# Refining a minibinder against a Kocuria sugar O-acetyltransferase

The target, a sugar O-acetyltransferase from Kocuria: MGHAGRNVHFEPTLRVEFGFNISVGDDFYVSFDCVMLDGGGITIGDSVLIGPRTRIFTTNHALDPDERAAGACMARPVRIGDQAWIGGSVVINPGVSIGDGAVIGSGSVVTSDQPARSVAAGVPARVLREITDRDRTGWPS

The starting binder, 81 residues in three helices: SEYDDYLQDAKRVLELYKQGKIGERLIQFILSAFMIFARADIKELEKSDDPEDKKELKEAKAFLKELEKLAKEFEEYKKKQ

Folding the sequences together gives this model.
């Protein structure tokens, strides 16, 4: 792990490419059987939950087939903001930024940036709605 | 189902909190997020006439009930501290 804040818990088995390009903040929980391929860097904020079997990728091969055959790869960092909730069995593609307070529904493939305080889901993930004060439960009081 | 995964995670983080392995802020964040999600799901599913959505509605309501039990357990444990 490159950097980790306080109150961090990783359930088994977290598989990583390097580990040293992963930074997480405080109050972080990652559930079982996740994968973080951190060649391009992974930065995760405070108070983040990642559900089981979620994959974060930071490297793509080139789209041009001749370049790909020649070994061309692109590394692009993934950023996950504070208070984000990433569901189970989510795929996060290279270069994606997920805004503070965003929720990504289970089973989604996130191919583009996700706005703060939004709920997104699907393959590819689309913003379904914004999270507003109407969503408050009052707990804890 | 995804509710089962979330419930497993919720129960796990409560246990970790009781063991002193994670702080109050993380479990509060997680339980709040799950209850908000469950309530939003229920609200949308109640609008549907689709039989599959009616089945999912029953599951979402059961999930919310379990989350409320965990939230109560968390609050009771916290009062003892």
């Amino acid at each position: 792990m490159g950097h980790a804040g306080r109150n961090v818990h990783f359930e088994p088995t977290l598989r990583v490419e390097f580990g040293f390009n992963i930074s997480v903040g405080d109050d972080f929980y990652v559930s079982f059987d996740c994968v973080m391929l951190d060649g391009g860097g992974i930065t995760i904020g405070d108070s983040v939950l990642i559900g089981p079997r979620t994959r974060i990728f930071t490297t793509n091969h080139a789209l041009d087939p001749d370049e790909r055959a020649a070994g061309a790869c692109m590394a692009r960092p993934v950023r996950i903001g504070d208070q984000a909730w990433i569901g189970g069995s989510v795929v996060i593609n290279p270069g994606v930024s997920i805004g503070d307070g965003a929720v990504i529904g289970s089973g989604s493939v996130v191919t583009s940036d996700q706005p703060a305080r939004s709920v997104a889901a699907g393959v590819p993930a689309r913003v379904l709605r914004e999270i507003t004060d109407r969503d408050r439960t009052g707990w804890p009081s | 189902s995804e509710y089962d995964d979330y419930l497993q995670d919720a129960k796990r983080v409560l246990e970790l909190y009781k063991q002193g392995k994670i702080g109050e802020r993380l479990i509060q964040f997680i339980l709040s997020a799950f209850m908000i999600f469950a309530r939003a799901d229920i609200k949308e599913l109640e609008k549907s006439d689709d039989p599959e959505d009616k089945k999912e509605l029953k599951e979402a309501k059961a999930f919310l009930k379990e989350l409320e039990k965990l939230a109560k357990e968390f609050e009771e444990y916290k009062k003892k501290q």

The site spans target strands and loops. Binder helix 1 lies across target Y29 and forms salt bridges with target E11 and R53. Helix 2 covers target L49 and W85, and joins helix 3 against target W139. All structures and binding effects here are computed, not measured in a laboratory.

Each round makes substitutions in the best design so far. Residues belong to the binder unless marked as the target's.

## Round 1: M35E and F74Q

With M35E and F74Q applied, predicted binding is roughly maintained. M35 and F74 both rest against target W139, whereas E35 only grazes target T137 and Q74 only grazes target W139. Their hydrophobic packing therefore seems to contribute little. The starting design stays.

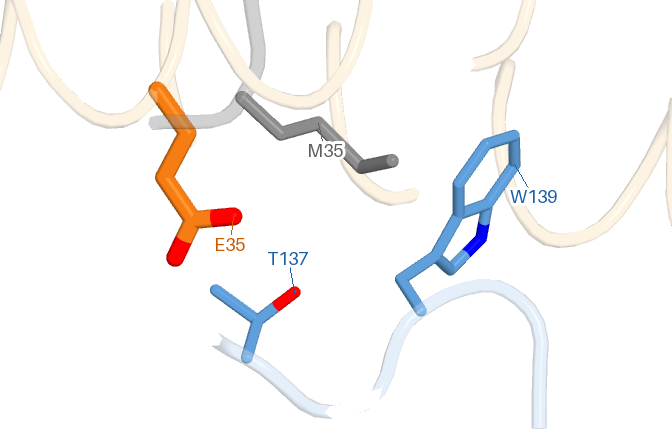
M35E beside target T137 and W139, with the old side chain gray, the new one orange and target residues blue. The close-ups each come from a single predicted structure, whose polar contacts are dashed; the discussion ignores those that don't recur across predictions.

## Round 2: R12H and E75N

The predicted verdict on R12H and E75N is strongly destabilizing for binding, and no reliable pose emerges. R12 lies against target Y29 and forms a salt bridge with target E11, while E75 is peripheral. Shorter, mostly neutral histidine probably cannot replace that bridge.

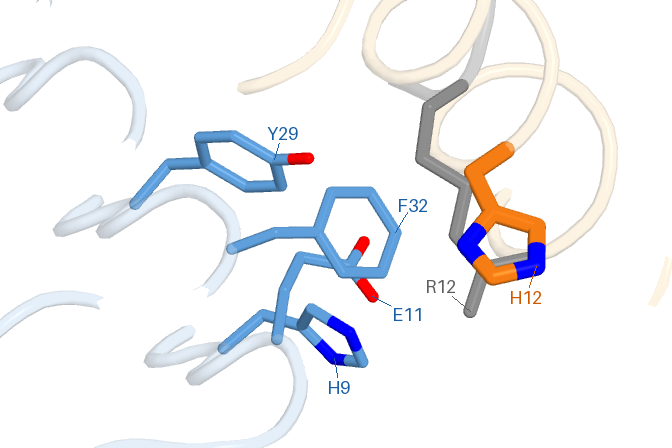
R12H near target H9, E11 and Y29.

## Round 3: A33L, R39M and F74I

Basically, A33L, R39M and F74I push predicted binding sharply downward, leaving the binder's placement uncertain. The original residues meet target W85, T137 and W139, respectively. Leucine may be too bulky where alanine sits against the tryptophan, though its effect is not isolated.

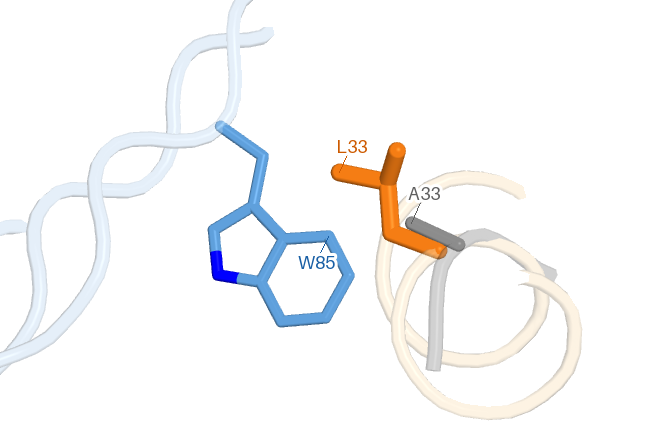
A33L beside target W85, with the variant laid onto the earlier design's pose.

## Round 4: R12W and K43R

With R12W and K43R applied, modelled binding is greatly reduced, with no dependable pose. K43 has no lasting target contact, so suspicion falls on position 12. Tryptophan offers a broad ring but no charge to pair with target E11.

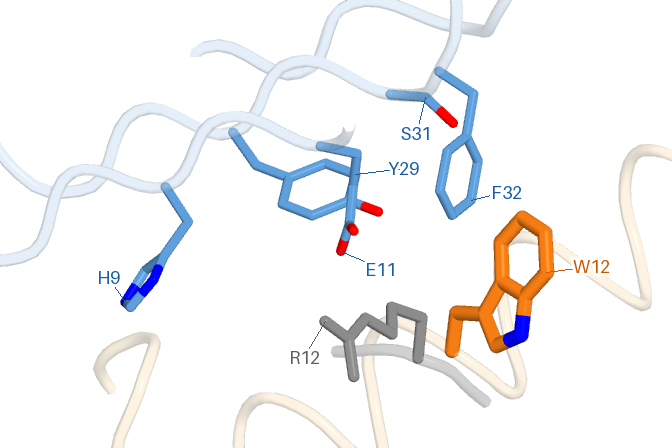
R12W near target H9, E11 and Y29.

## Round 5: Y6D, K18M and F29M

The computed verdict on Y6D, K18M and F29M is stabilizing for binding, and all three carry forward. D6 gives up tyrosine's hydrogen bond to target S106 and most of its contact with target W85. M29 keeps target Q83 but leaves target S47 and V48, while position 18 stays off the interface.

Elsewhere, R12 and the G23 backbone gain hydrogen bonds to target H9 and D27, respectively, and I22 reaches target H9. Removing the aromatic rings may let the binder settle differently.

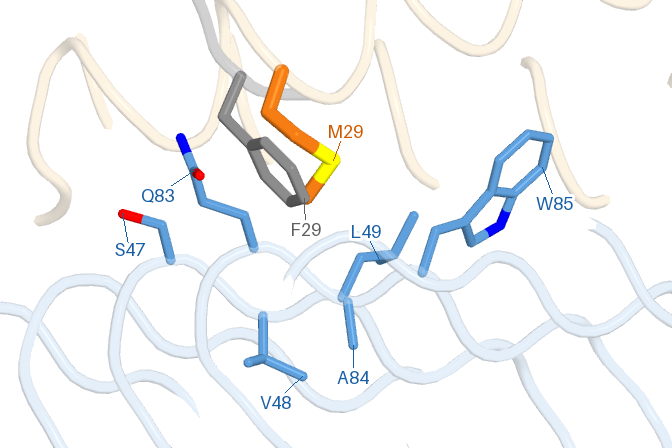
F29M among target S47, V48 and Q83.

## Round 6: V13R and K21Q

V13R and K21Q drive expected binding far downward, and the complex cannot be placed with confidence. V13 sits against target Y29, whereas K21 merely brushes target N7 and V8. A long, charged arginine probably fits poorly in valine's hydrophobic space.

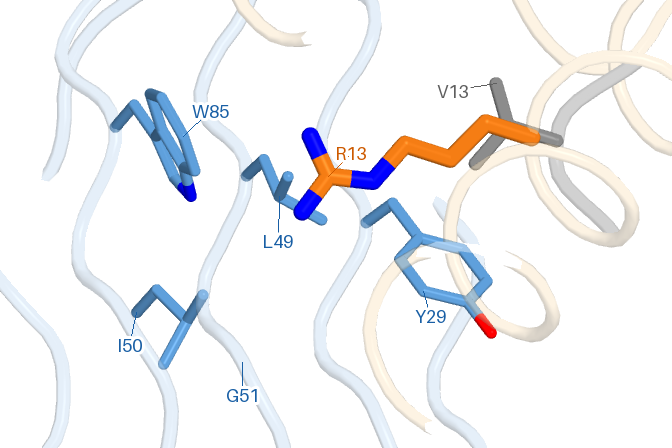
V13R near target Y29, L49 and W85, overlaid on the earlier design's pose.

## Round 7: Y3P, I22A and R25S

With Y3P, I22A and R25S applied, predicted binding is much reduced, and no trustworthy pose remains. Alanine removes most of the loop side chain that meets target H9 and Y29. Y3 has no steady contact, but proline could disturb helix 1, and R25 only skims target D27 and S47. These effects cannot be separated here.

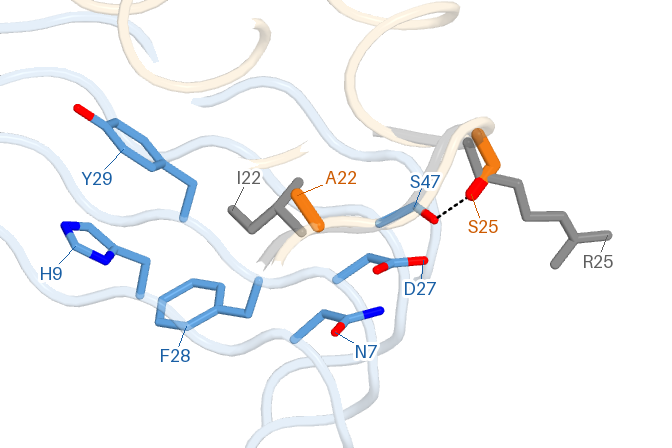
I22A and R25S near target H9, D27, Y29 and S47.

## Round 8: R12K and K21H

The predicted verdict on R12K and K21H is strongly destabilizing for binding. Lysine preserves the bridge to target E11 and the packing against target Y29, but loses the hydrogen bond to target H9, which I22 also leaves. Position 21 remains marginal. Charge alone may be insufficient without arginine's broad hydrogen-bonding tip.

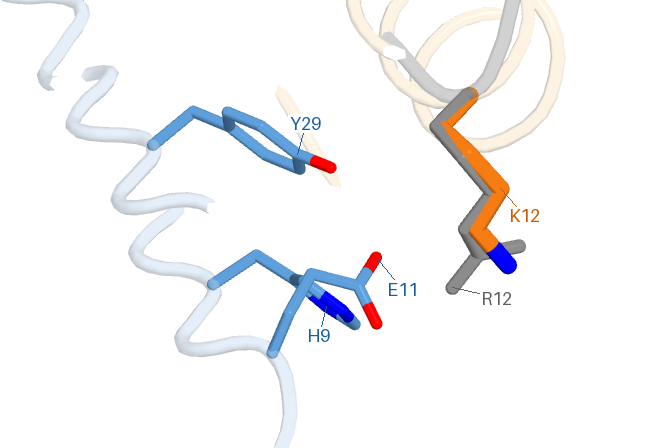
R12K beside target H9, E11 and Y29.

## Round 9: D5E, F34M and F74H

Together, D5E, F34M and F74H push predicted binding upward and are kept. The longer E5 retains the salt bridge to target R53 but loses packing against target P52. M34 keeps target W85 while releasing target L49, and H74 still meets target W139. D6 now settles against target W85, but the contacts do not clearly explain the gain.

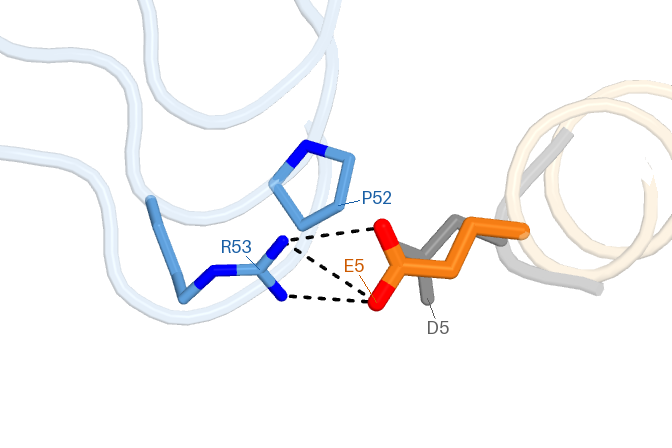
D5E beside target P52 and R53.

## Round 10: R25S and A40V

With R25S and A40V applied, modelled binding is enhanced, giving a new best design so far. Where arginine hardly engaged target D27 and S47, the small serine hydrogen-bonds to them. Farther along helix 2, valine reaches target L128 and R129, where alanine had no steady contact.

Either substitution could help. R25S also appeared in round 7, which suggests that its companions caused that loss, although the surrounding design has since changed.

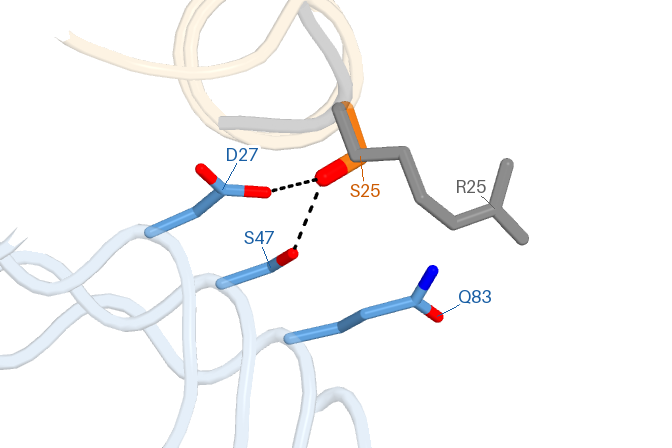
R25S near target D27, S47 and Q83.

## Round 11: I30L and F37L

The computed verdict on I30L and F37L is destabilizing for binding. Position 30 still meets target L49 and W85. F37, however, spans target W85, V103, G105 and V119, and leucine retains only the tryptophan contact. The flat ring probably covers this hydrophobic patch better.

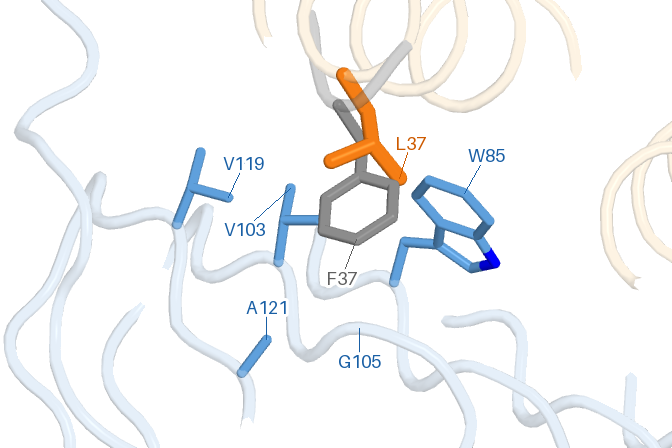
F37L against target W85, V103, G105 and V119.

## Round 12: G23H and S32L

Basically, G23H and S32L send predicted binding steeply downward, with no convincing pose. The G23 backbone hydrogen-bonds to target D27, and glycine may permit a loop shape that histidine resists. S32 only brushes target W139, although added bulk there could also matter.

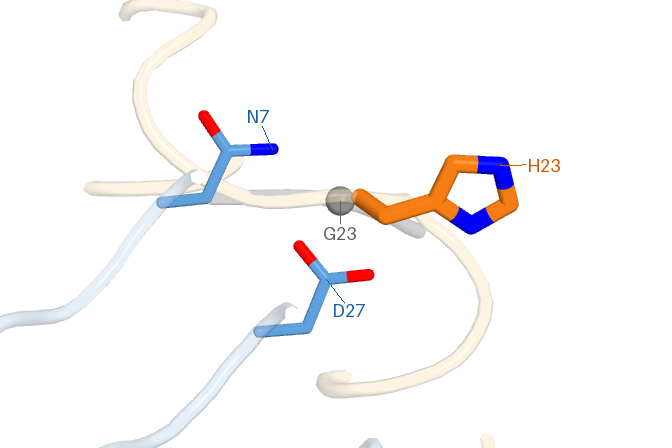
G23H near target N7 and D27, superimposed on the earlier design's pose.

## Round 13: K21L, G23H and M35V

With K21L, G23H and M35V applied, expected binding is greatly reduced, and the pose is unresolved. K21 scarcely meets target N7, and M35 has no stable contact in this design. The recurrence of G23H strengthens, without proving, the case for glycine beside target D27.

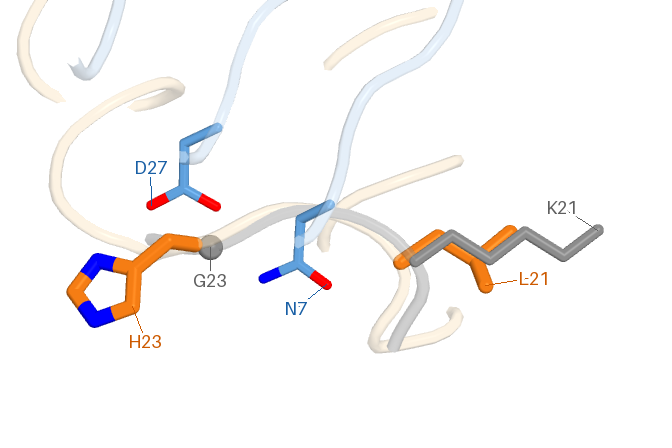
G23H and K21L near target N7 and D27, laid onto the earlier design's pose.

## Round 14: S32M and I36W

The predicted verdict on S32M and I36W is heavily destabilizing for binding. M32 loses serine's faint contact with target W139. W36 trades target I131 for target V119 and R129, and adds a hydrogen bond to target D135. Meanwhile, D9, I22 and M29 lose packing against target L49, D27 and V48, respectively. The larger residues may gain locally while displacing the rest of the binder.

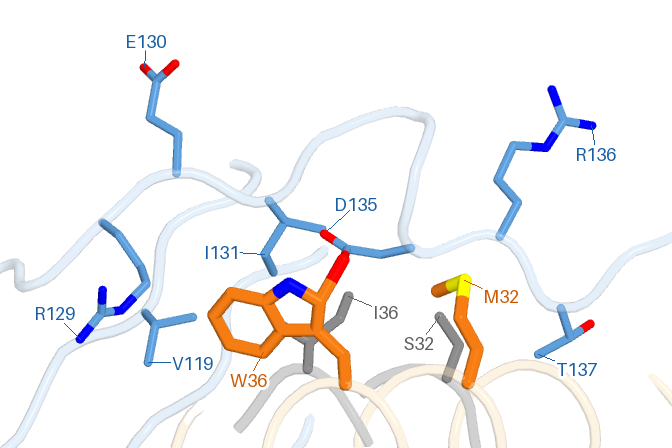
I36W and S32M with target V119, R129, I131 and D135.

## Round 15: E2L, D9L and E24S

E2L, D9L and E24S push computed binding far downward. L2 loses contact with target S106. L9 meets target P52 but gives up aspartate's hydrogen bond to target S31 and its packing against target L49. Position 24 remains off the interface, so the helix 1 losses are the likelier cause.

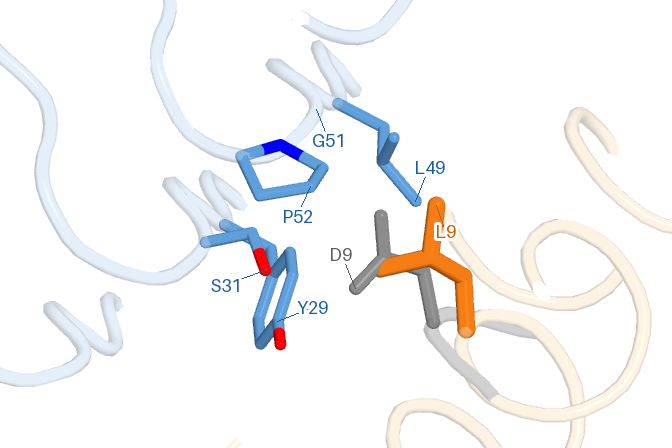
D9L among target S31, L49 and P52.

## Round 16: E2F and D41R

With E2F and D41R applied, predicted binding is enhanced, and both carry forward. Glutamate met only target S106, whereas the phenylalanine ring spreads over target S89, S106 and G107, small loop residues that plausibly leave room for it. Elsewhere, D6 gains a hydrogen bond to target S106, V40 reaches target V119, and E44 meets target L128. Position 41 makes no steady contact before or after, though it could act indirectly.

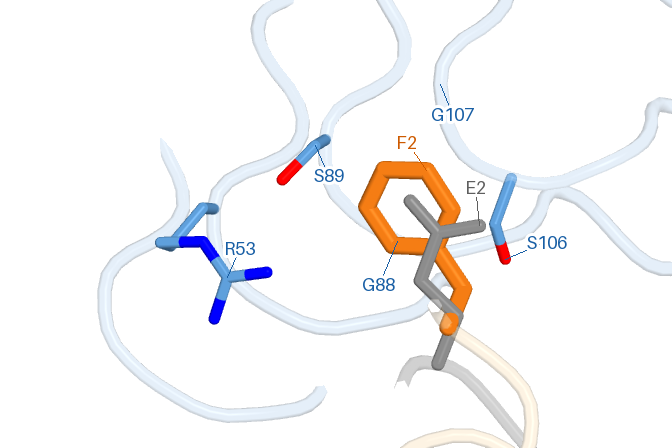
E2F beside target S89, S106 and G107.

## Round 17: M29R and F37L

The modelled verdict on M29R and F37L is strongly destabilizing for binding. M29 contacts target V48, Q83, A84 and W85, but arginine keeps only the glutamine. L37 again retains just target W85, and the hydrogen bonds from D6 to target S106 and S25 to target D27 disappear. Thinner central packing probably loosens the edges too.

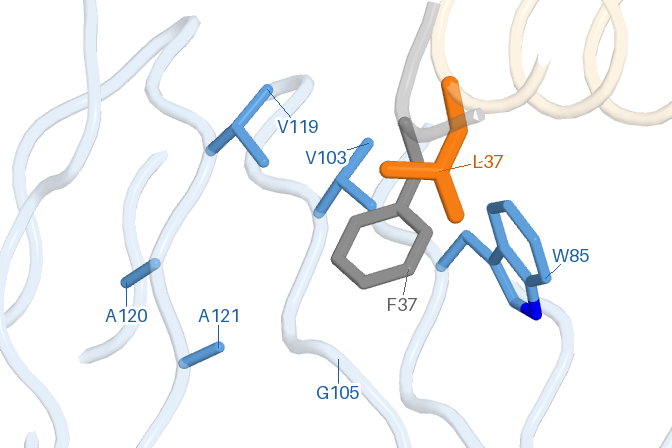
F37L against target W85, V103, V119 and A121.

## Round 18: E5K and A33L

Basically, E5K and A33L push predicted binding sharply downward, without a reliable pose. Lysine puts a positive charge where glutamate paired with target R53, while leucine may crowd target W85, as suspected in round 3. Either could account for the loss.

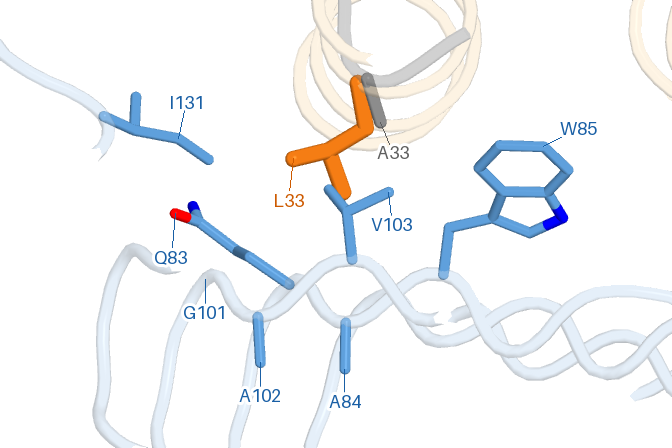
A33L near target Q83, W85 and V103, overlaid on the earlier design's pose.

## The final design

The overall best comes from round 16 and is predicted to bind far better than the start, with a confidently modelled interface. It carries E2F, D5E, Y6D, K18M, R25S, F29M, F34M, A40V, D41R and F74H.

Its sequence: SFYDEDLQDAKRVLELYMQGKIGESLIQMILSAMMIFARVRIKELEKSDDPEDKKELKEAKAFLKELEKLAKEHEEYKKKQ

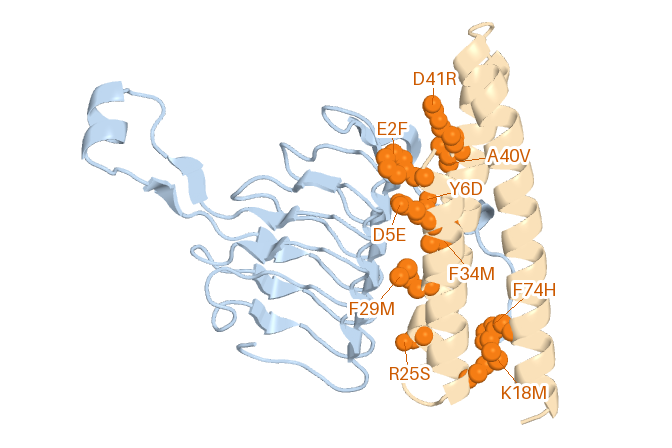
The whole final complex, with the target pale blue, the binder pale orange and side chains that differ from the start as orange spheres.

## What this target wants from a binder

Because substitutions came in groups, preferences at single positions are inferences. The predictions favor a closely fitted hydrophobic face on helix 2, with M29, I30, a small A33, M34 and an aromatic F37 around target W85. I36 and V40 extend that face toward target I131 and L128.

On helix 1, they favor a ring at position 2 beside target S106, an acid at 5 for target R53, aspartate at 9 for target S31, arginine at 12 for target E11, and compact valine at 13 against target Y29. Around target D27, they favor I22 for packing, with G23 and S25 for hydrogen bonds.

The predictions argue against extra bulk at 23, 33 or 36, positive charge at 5, 13 or 29, leucine at 9 or 37, and replacing R12 even with lysine. Positions 35 and 74, near target W139, appear more tolerant.